The target is small nuclear ribonucleoprotein Sm D2.

Target sequence: MSRPMEEDAPSKNEEEEFNTGPLSVLMMSVKNNTHVLINCRNNRKLLGRVRAFDRHCNMVLENVREMWTEPGKTGKGKKKAQPVNKDRFISKMFLRGDSVIIVLRNPK

Starting minibinder sequence: GLSVEEKKSFLRSFLKSIIKLYREAEEKNAPFPKMLFRGDINFFLELANGDDDEDDDNIEIRDLNGEYVMTKKEFKKLYKSDPEIKELIKELQ

Computed backbone of the complex, before any changes:
Amino acid sequence: MSRPMEEDAPSKNEEEEFNTGPLSVLMMSVKNNTHVLINCRNNRKLLGRVRAFDRHCNMVLENVREMWTEPGKTGKGKKKAQPVNKDRFISKMFLRGDSVIIVLRNPK
Amino acid sequence: GLSVEEKKSFLRSFLKSIIKLYREAEEKNAPFPKMLFRGDINFFLELANGDDDEDDDNIEIRDLNGEYVMTKKEFKKLYKSDPEIKELIKELQ
């Protein structure tokens, strides 16, 4: 008896993968035009909207606020250096999934 | 920063990886690969075909650590001067 018992498995498996786990956060951002917060390997955080993504978390982001900290300039040693918060706006960005540590939904 | 030759090497390797990912997704015949990888593909097609001084926006390509590699302006120069990059972009279509 020959069989492809696998009915429609590609569509179903893909949706289950995107409805659960970290990819669901990206899918909801695309569908609802909502923000996500991304921690990158270079210790920068990206707050933006996902325009497109793939199963490896490569993604196209729009209206991105990139955030990071830099050491303060008190090198005298009387006190610890006080970090300075920095940000930068990037209108569109292609981000490799390899650079992504975690993707979080930004509820507010 | 990266030299021109290093940026060319980065783009060639990067585009080849995107093409490979797209073809792997097609083999699964999944309903979402077309939409998802098409977005990745469209980003590069729009950079290659979008002309002029519409680059007042910051449009960037980042590496696998999230570090800056090049802007749209630099990408277009490399695309116009490197036949291999042109061929790779053509494969995305």
């Amino acid at each position: 008896m020959s069989r492809p018992m696998e009915e429609d498995a590609p569509s179903k498996n893909e949706e289950e993968e995107f409805n659960t786990g970290p990819l669901s956060v990206l899918m909801m951002s695309v569908k609802n035009n909502t923000h996500v917060l991304i921690n990158c390997r270079n210790n920068r955080k990206l707050l933006g909207r996902v325009r497109a993504f793939d199963r490896h978390c490569n993604m196209v982001l729009e209206n991105v606020r990139e955030m990071w900290t830099e050491p303060g300039k008190t090198g005298k040693g009387k006190k610890k250096a006080q970090p300075v918060n920095k940000d930068r706006f990037i209108s569109k960005m292609f981000l490799r999934g390899d650079s992504v540590i975690i993707v979080l939904r930004n509820p507010k | 920063g990266l030299s021109v030759e290093e940026k060319k090497s980065f783009l060639r390797s990067f585009l080849k990886s995107i093409i490979k990912l797209y073809r792997e997704a097609e083999e699964k015949n999944a309903p979402f690969p077309k939409m998802l990888f098409r977005g990745d593909i469209n980003f590069f097609l729009e950079l290659a075909n979008g002309d002029d001084d519409e680059d007042d926006d910051n449009i960037e390509i980042r590496d696998l650590n999230g570090e800056y590699v090049m802007t749209k302006k630099e990408f277009k120069k490399l695309y116009k001067s490197d036949p291999e990059i042109k061929e790779l972009i053509k494969e995305l279509q």

All structures and binding effects described here are inferred by computation, not measured.

## Candidate 1: Ile59Leu

Each candidate is made from the template, the best design so far, which at first is the starting minibinder. Ile59Leu alters a residue in the binder's strand that rests against target Lys92. The variant is predicted to be a weaker binder than the template.

No reliable pose emerges, so its contacts are unknown. Isoleucine's β-branched side chain favors strand geometry, which leucine may support less well.

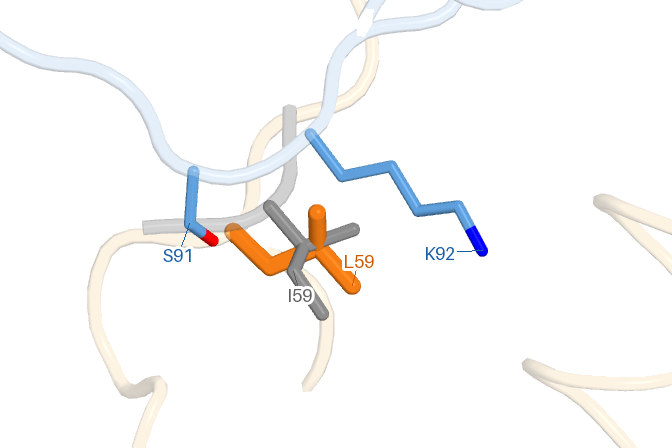
Ile59Leu laid onto the template's pose, with the old side chain gray, the new one orange, and target Ser91 and Lys92 blue. These views use one predicted model apiece and draw its polar contacts as dashes; the text goes by what most predictions agree on, which may be fewer bonds.

## Candidate 2: Arg62Gly

On the same strand, binder Arg62 forms a salt bridge with target Glu66, lies near Arg88, touches Met93 and pairs its backbone with that of Phe94. In silico, Arg62Gly should lower affinity for the target.

The complex cannot be modelled with confidence. Glycine has no side chain for the salt bridge or the packing, and its flexibility probably loosens the strand.

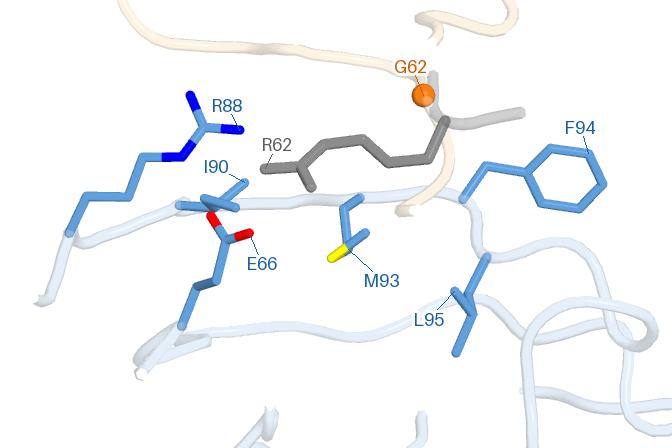
Arg62Gly with target Glu66, Arg88, Met93 and Phe94.

## Candidate 3: Phe44Tyr

Phe44, in the binder's second helix, leans on target Phe94. With Phe44Tyr, the binder is expected to grip the target less well.

Its placement becomes uncertain. Tyrosine adds only a hydroxyl, which suggests that this hydrophobic contact tolerates little extra polarity or length.

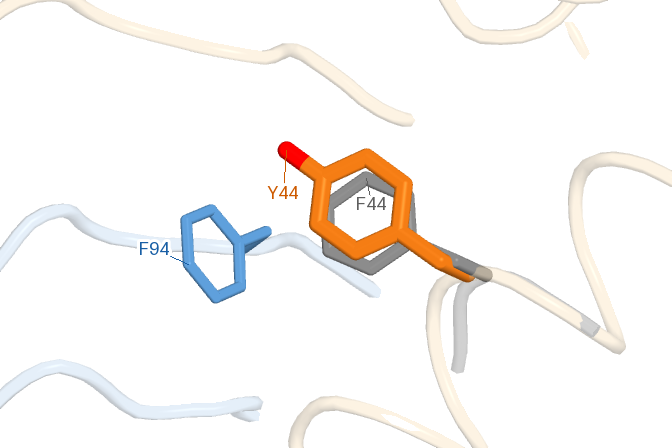
Phe44Tyr beside target Phe94.

## Candidate 4: Phe14Trp

Phe14Trp enlarges a ring in the binder's first helix that meets target Phe94 and Arg96. The prediction for this swap is that binding goes down.

There is no dependable pose to inspect, but the indole may be too bulky for the available space.

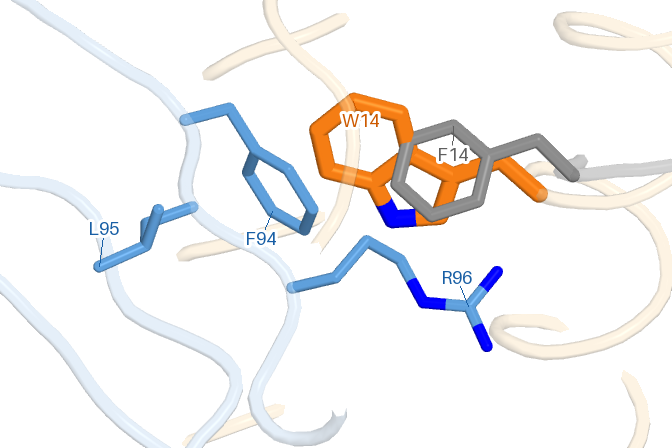
Phe14Trp superimposed on the template's pose, near target Phe94, Leu95 and Arg96.

## Candidate 5: Phe32Arg

Binder Phe32, in the second helix, sits against Phe18 in a helix of the target. The Phe32Arg variant, modelled with the target, appears to be a weaker binder.

It settles into no convincing position. Trading an aromatic ring for a charged group plausibly spoils a hydrophobic contact.

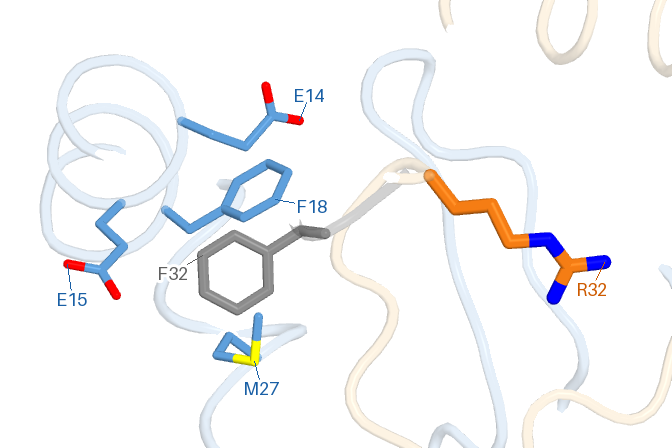
Phe32Arg laid onto the template's pose, with target Glu14, Glu15, Phe18 and Met27.

## Candidate 6: Leu36Tyr

A turn further along the helix, binder Leu36 touches target Phe53 and Asp54. Built from the template, the Leu36Tyr variant is predicted to be neither stronger nor weaker.

Tyrosine keeps both neighbors and also reaches target Phe18. The site seems to have room for a ring without rewarding it, and the template keeps leucine.

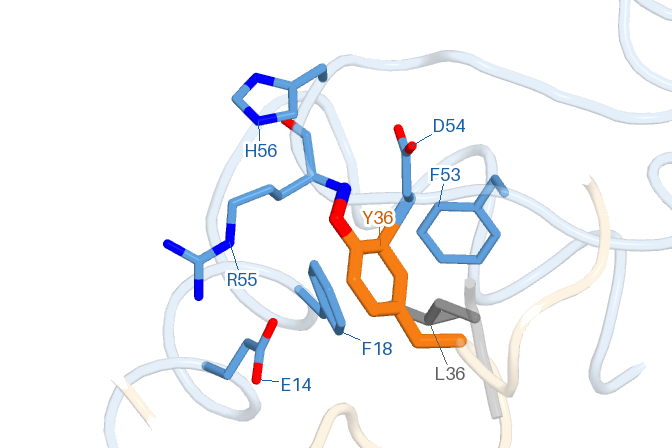
Leu36Tyr among target Phe18, Phe53 and Asp54.

## Candidate 7: Leu64Phe

Leu64, in the loop after the binder's strand, contacts target Asp98 and shares a backbone hydrogen bond with Ser99. In silico, Leu64Phe should leave affinity about where it is.

Phenylalanine preserves both interactions, and binder Asn58 now rests on target Ser91. One hydrophobic side chain apparently serves as well as the other, and the swap is not kept.

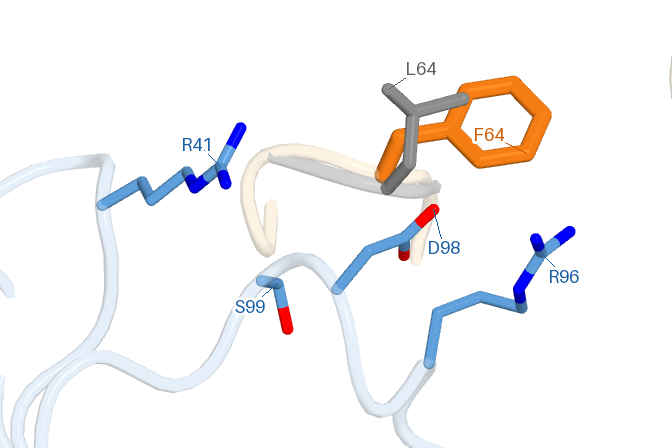
Leu64Phe with target Arg41, Arg96, Asp98 and Ser99.

## Candidate 8: Leu64Glu

Leu64Glu puts a negative charge at the same loop position, where leucine meets target Asp98 and Ser99. With this swap, the binder is predicted to grip the target better.

Glutamate makes the same contacts, so these do not explain the gain. Longer-range attraction to target Arg41 and Arg96 is one possibility. This candidate becomes the template.

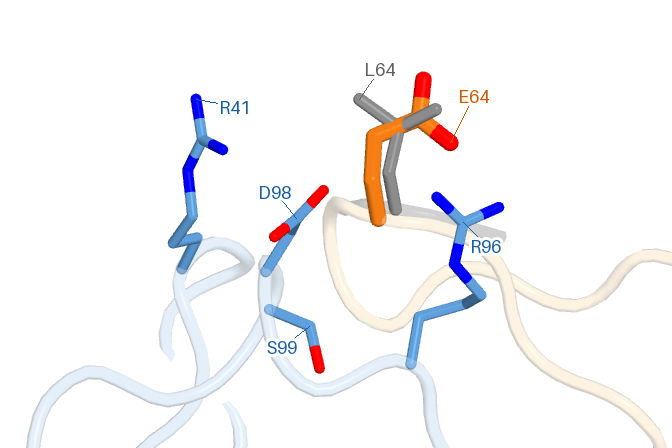
Leu64Glu near target Arg41, Arg96, Asp98 and Ser99.

## Candidate 9: Gly39Met

Gly39, in the binder's second helix, only grazes target Ala52 and Val60. For Gly39Met, the computed verdict is that binding falls.

Methionine lies against target Ala52, but binder Glu46 loses its salt bridge to target Lys92. Binder Lys28 also moves away from the like-charged target Arg55. The added bulk may nudge the helix out of its preferred position, and glycine stays.

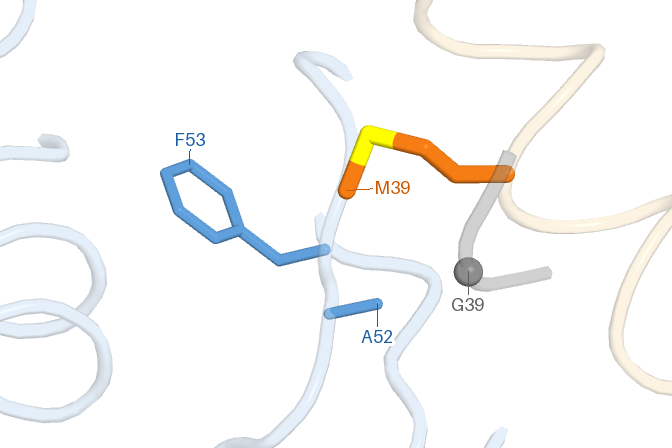
Gly39Met facing target Ala52 and Phe53.

## Candidate 10: Asp63Ser

Binder Asp63, in the loop, makes only glancing contact with target Arg96 and Ser99. Modelled in the complex, the Asp63Ser variant seems to bind more weakly.

Serine touches Arg96 and makes a backbone-mediated hydrogen bond to Ser99, but the pose shifts. The binder's strand gains contacts with target Met93 and Phe94, while binder Asp40 leaves target Phe94 and Asp54 for Ala52. The rearrangement, or the loss of negative charge near Arg96, may outweigh the new contacts.

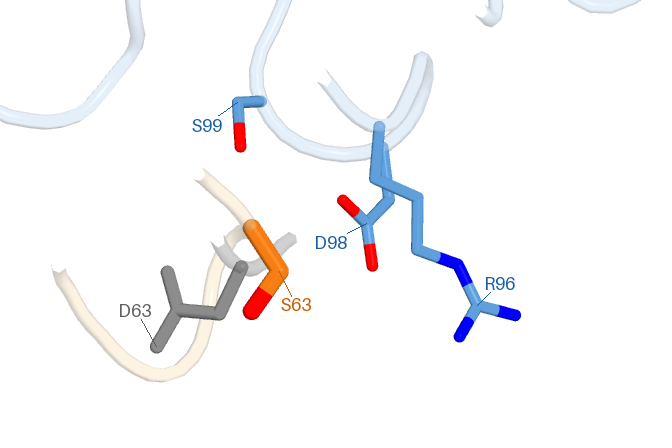
Asp63Ser alongside target Arg96, Asp98 and Ser99.

## Candidate 11: Asp40Ile

Asp40, in the binder's second helix, touches target Phe94 and holds its negative charge close to that of target Asp54. Made from the template, the Asp40Ile variant is predicted to be the stronger binder.

Isoleucine nestles among target Ala52, Phe53, Asp54, Asn58 and Phe94. Elsewhere, binder Phe32 reaches target Phe53, binder Ile61 reaches target Phe94, and target Arg96 exchanges binder Phe14 for Glu64. The swap probably both relieves repulsion and fills a largely hydrophobic hollow. It joins Leu64Glu in the template.

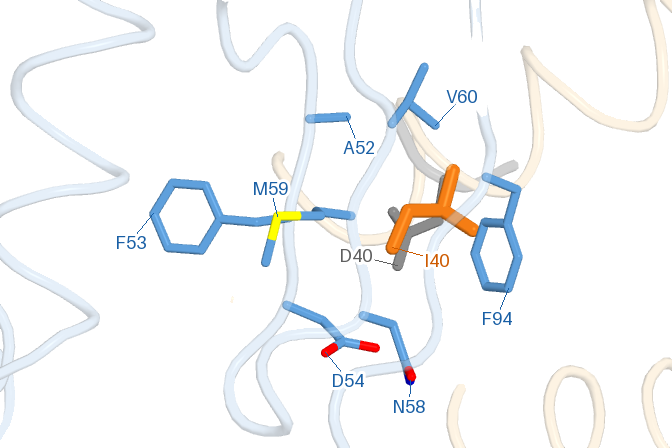
Asp40Ile amid target Ala52, Phe53, Asp54, Asn58 and Phe94.

## Candidate 12: Glu64Tyr

In the binder's loop, Glu64 now lies against target Arg96 and retains its backbone bond to Ser99. In silico, Glu64Tyr should reduce affinity.

Tyrosine keeps the backbone bond but contacts target Asp98 in place of Arg96. Together with the leucine and phenylalanine results, this suggests that negative charge matters more here than bulk.

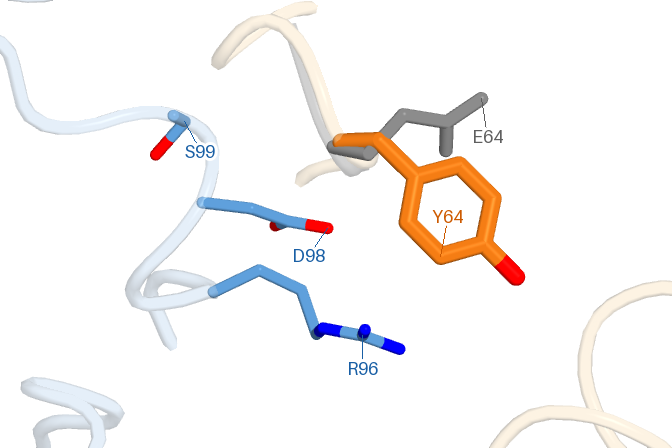
Glu64Tyr with target Arg96, Asp98 and Ser99.

## Candidate 13: Glu60His

Glu60, in the binder's strand, forms a salt bridge with target Arg88, touches Ile90 and makes backbone hydrogen bonds with Lys92 and Phe94. With Glu60His, the binder is expected to hold the target far more weakly.

No trustworthy pose results. Histidine cannot replace the negative charge, and losing the salt bridge may unsettle the whole strand pairing.

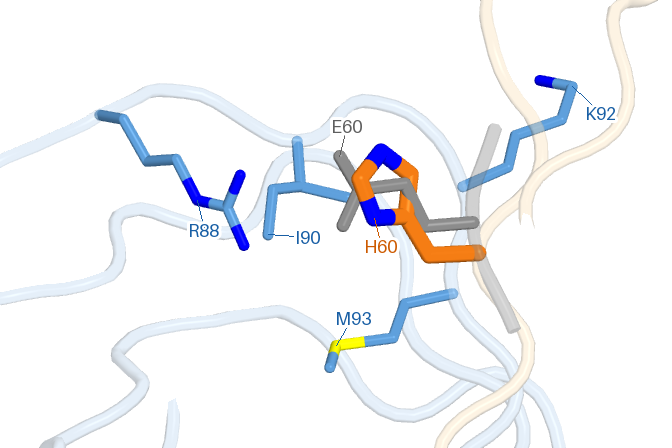
Glu60His opposite target Arg88, Ile90, Lys92 and Met93.

## Candidate 14: Phe44Arg

Phe44Arg replaces the second-helix ring that leans on target Phe94. Here the prediction is that binding drops steeply.

The binder cannot be placed reliably. Since tyrosine is also disfavored, the likely requirement at this position is a wholly nonpolar side chain.

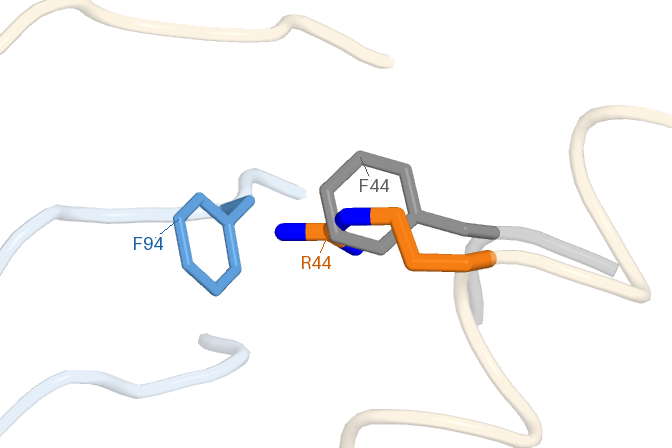
Phe44Arg next to target Phe94.

## Candidate 15: Phe14Leu

In the template's first helix, Phe14 now touches only target Phe94. The Phe14Leu variant, modelled in the complex, appears to be a stronger binder.

Leucine keeps that contact. Binder Ile18, Pro33 and Leu36 newly meet target Phe94, Glu14 and Phe18, respectively, while binder Phe32 leaves target Phe53. A smaller side chain may let the helices seat more closely, which also fits the tryptophan result. The swap is carried into the template.

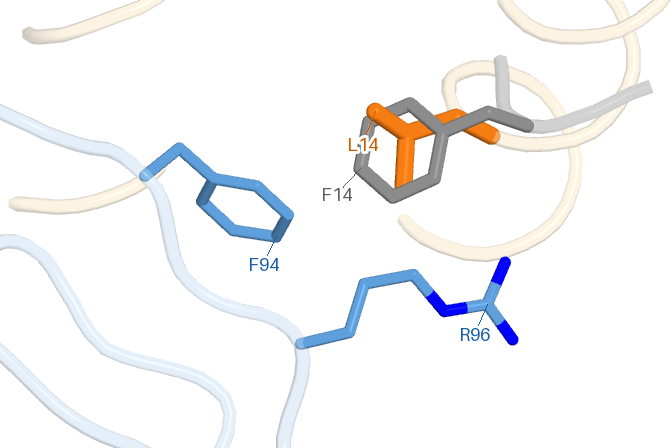
Phe14Leu with target Phe94 and Arg96.

## Candidate 16: Tyr68Val

Binder Tyr68 lies in a loop and has no lasting contact with the target. Built from the template, the Tyr68Val variant is computed to bind about equally well.

Valine just brushes target Arg88, while binder Ile18 and Glu64 lose touch with target Phe94 and Arg96, respectively. The position seems peripheral, and tyrosine stays.

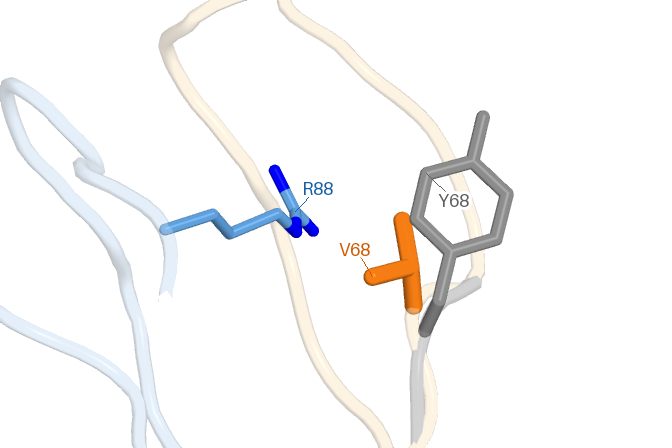
Tyr68Val near target Arg88.

## Candidate 17: Phe32Ile

Phe32, in the binder's second helix, now rests on target Phe18 and Met27. In silico, Phe32Ile should make little difference to affinity.

Isoleucine contacts target Phe18 and Glu15. Set beside the arginine result, this suggests that hydrophobic character matters more than the ring itself. The template is unchanged.

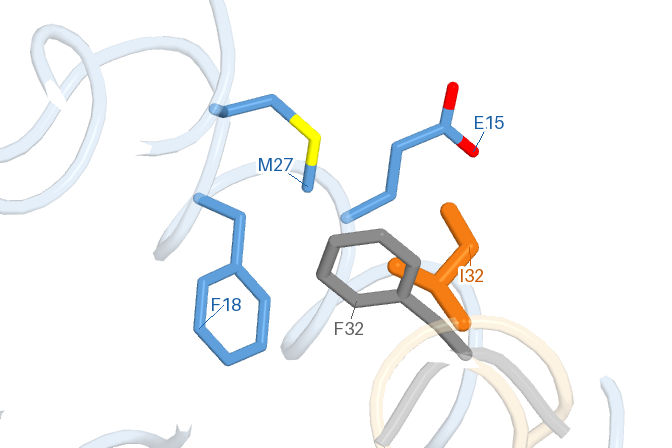
Phe32Ile beside target Glu15, Phe18 and Met27.

## Candidate 18: Phe37Ile

On the same helix, binder Phe37 touches target Asp54. With Phe37Ile, the predicted grip on the target is about the same.

Isoleucine keeps the contact, and binder Phe32 reaches target Glu14, while binder Ile18 and Glu64 part from target Phe94 and Arg96, respectively. The ring appears dispensable, but the swap is not adopted.

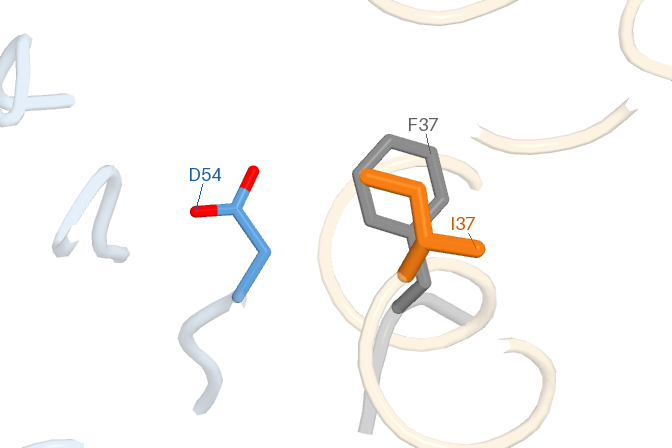
Phe37Ile against target Asp54.

## What the target asks of a binder

The best design overall is candidate 15, Phe14Leu+Asp40Ile+Leu64Glu, which is predicted to bind far better than the starting minibinder.

Its sequence: GLSVEEKKSFLRSLLKSIIKLYREAEEKNAPFPKMLFRGIINFFLELANGDDDEDDDNIEIRDENGEYVMTKKEFKKLYKSDPEIKELIKELQ

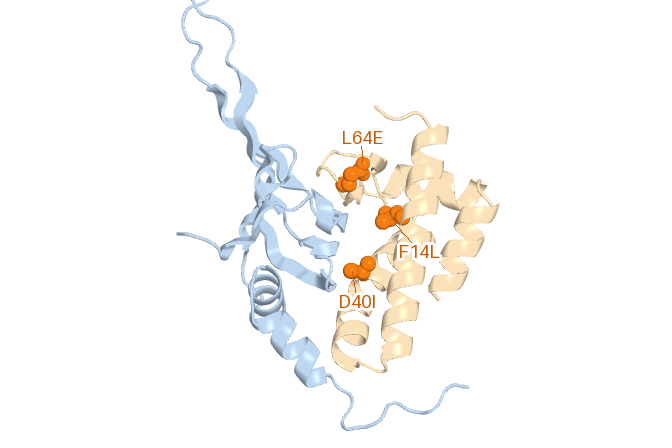
The whole final complex, with the target pale blue, the binder pale orange, and the side chains of Phe14Leu+Asp40Ile+Leu64Glu as orange spheres.

The predictions favor a binder that pairs its backbone with the target from Ser91 to Phe94, using binder residues 58 to 62. This stretch does best with β-branched Ile59 and with complementary charges: binder Glu60 for target Arg88, and binder Arg62 for target Glu66. The following loop hydrogen-bonds to target Asn42 and Ser99, and acidic side chains are preferred at its positions 63 and 64, near target Arg96.

They also favor a nonpolar cluster around target Phe94, supplied by binder Leu14, Ile40, Phe43 and Phe44. A second patch, where binder positions 32 and 36 cover target Phe18, Met27 and Phe53, is more forgiving of side-chain shape. The changes to avoid are added bulk at binder positions 14 and 39, a negative charge at 40, arginine at 32, polar groups at 44, and swaps that remove the strand's salt bridges.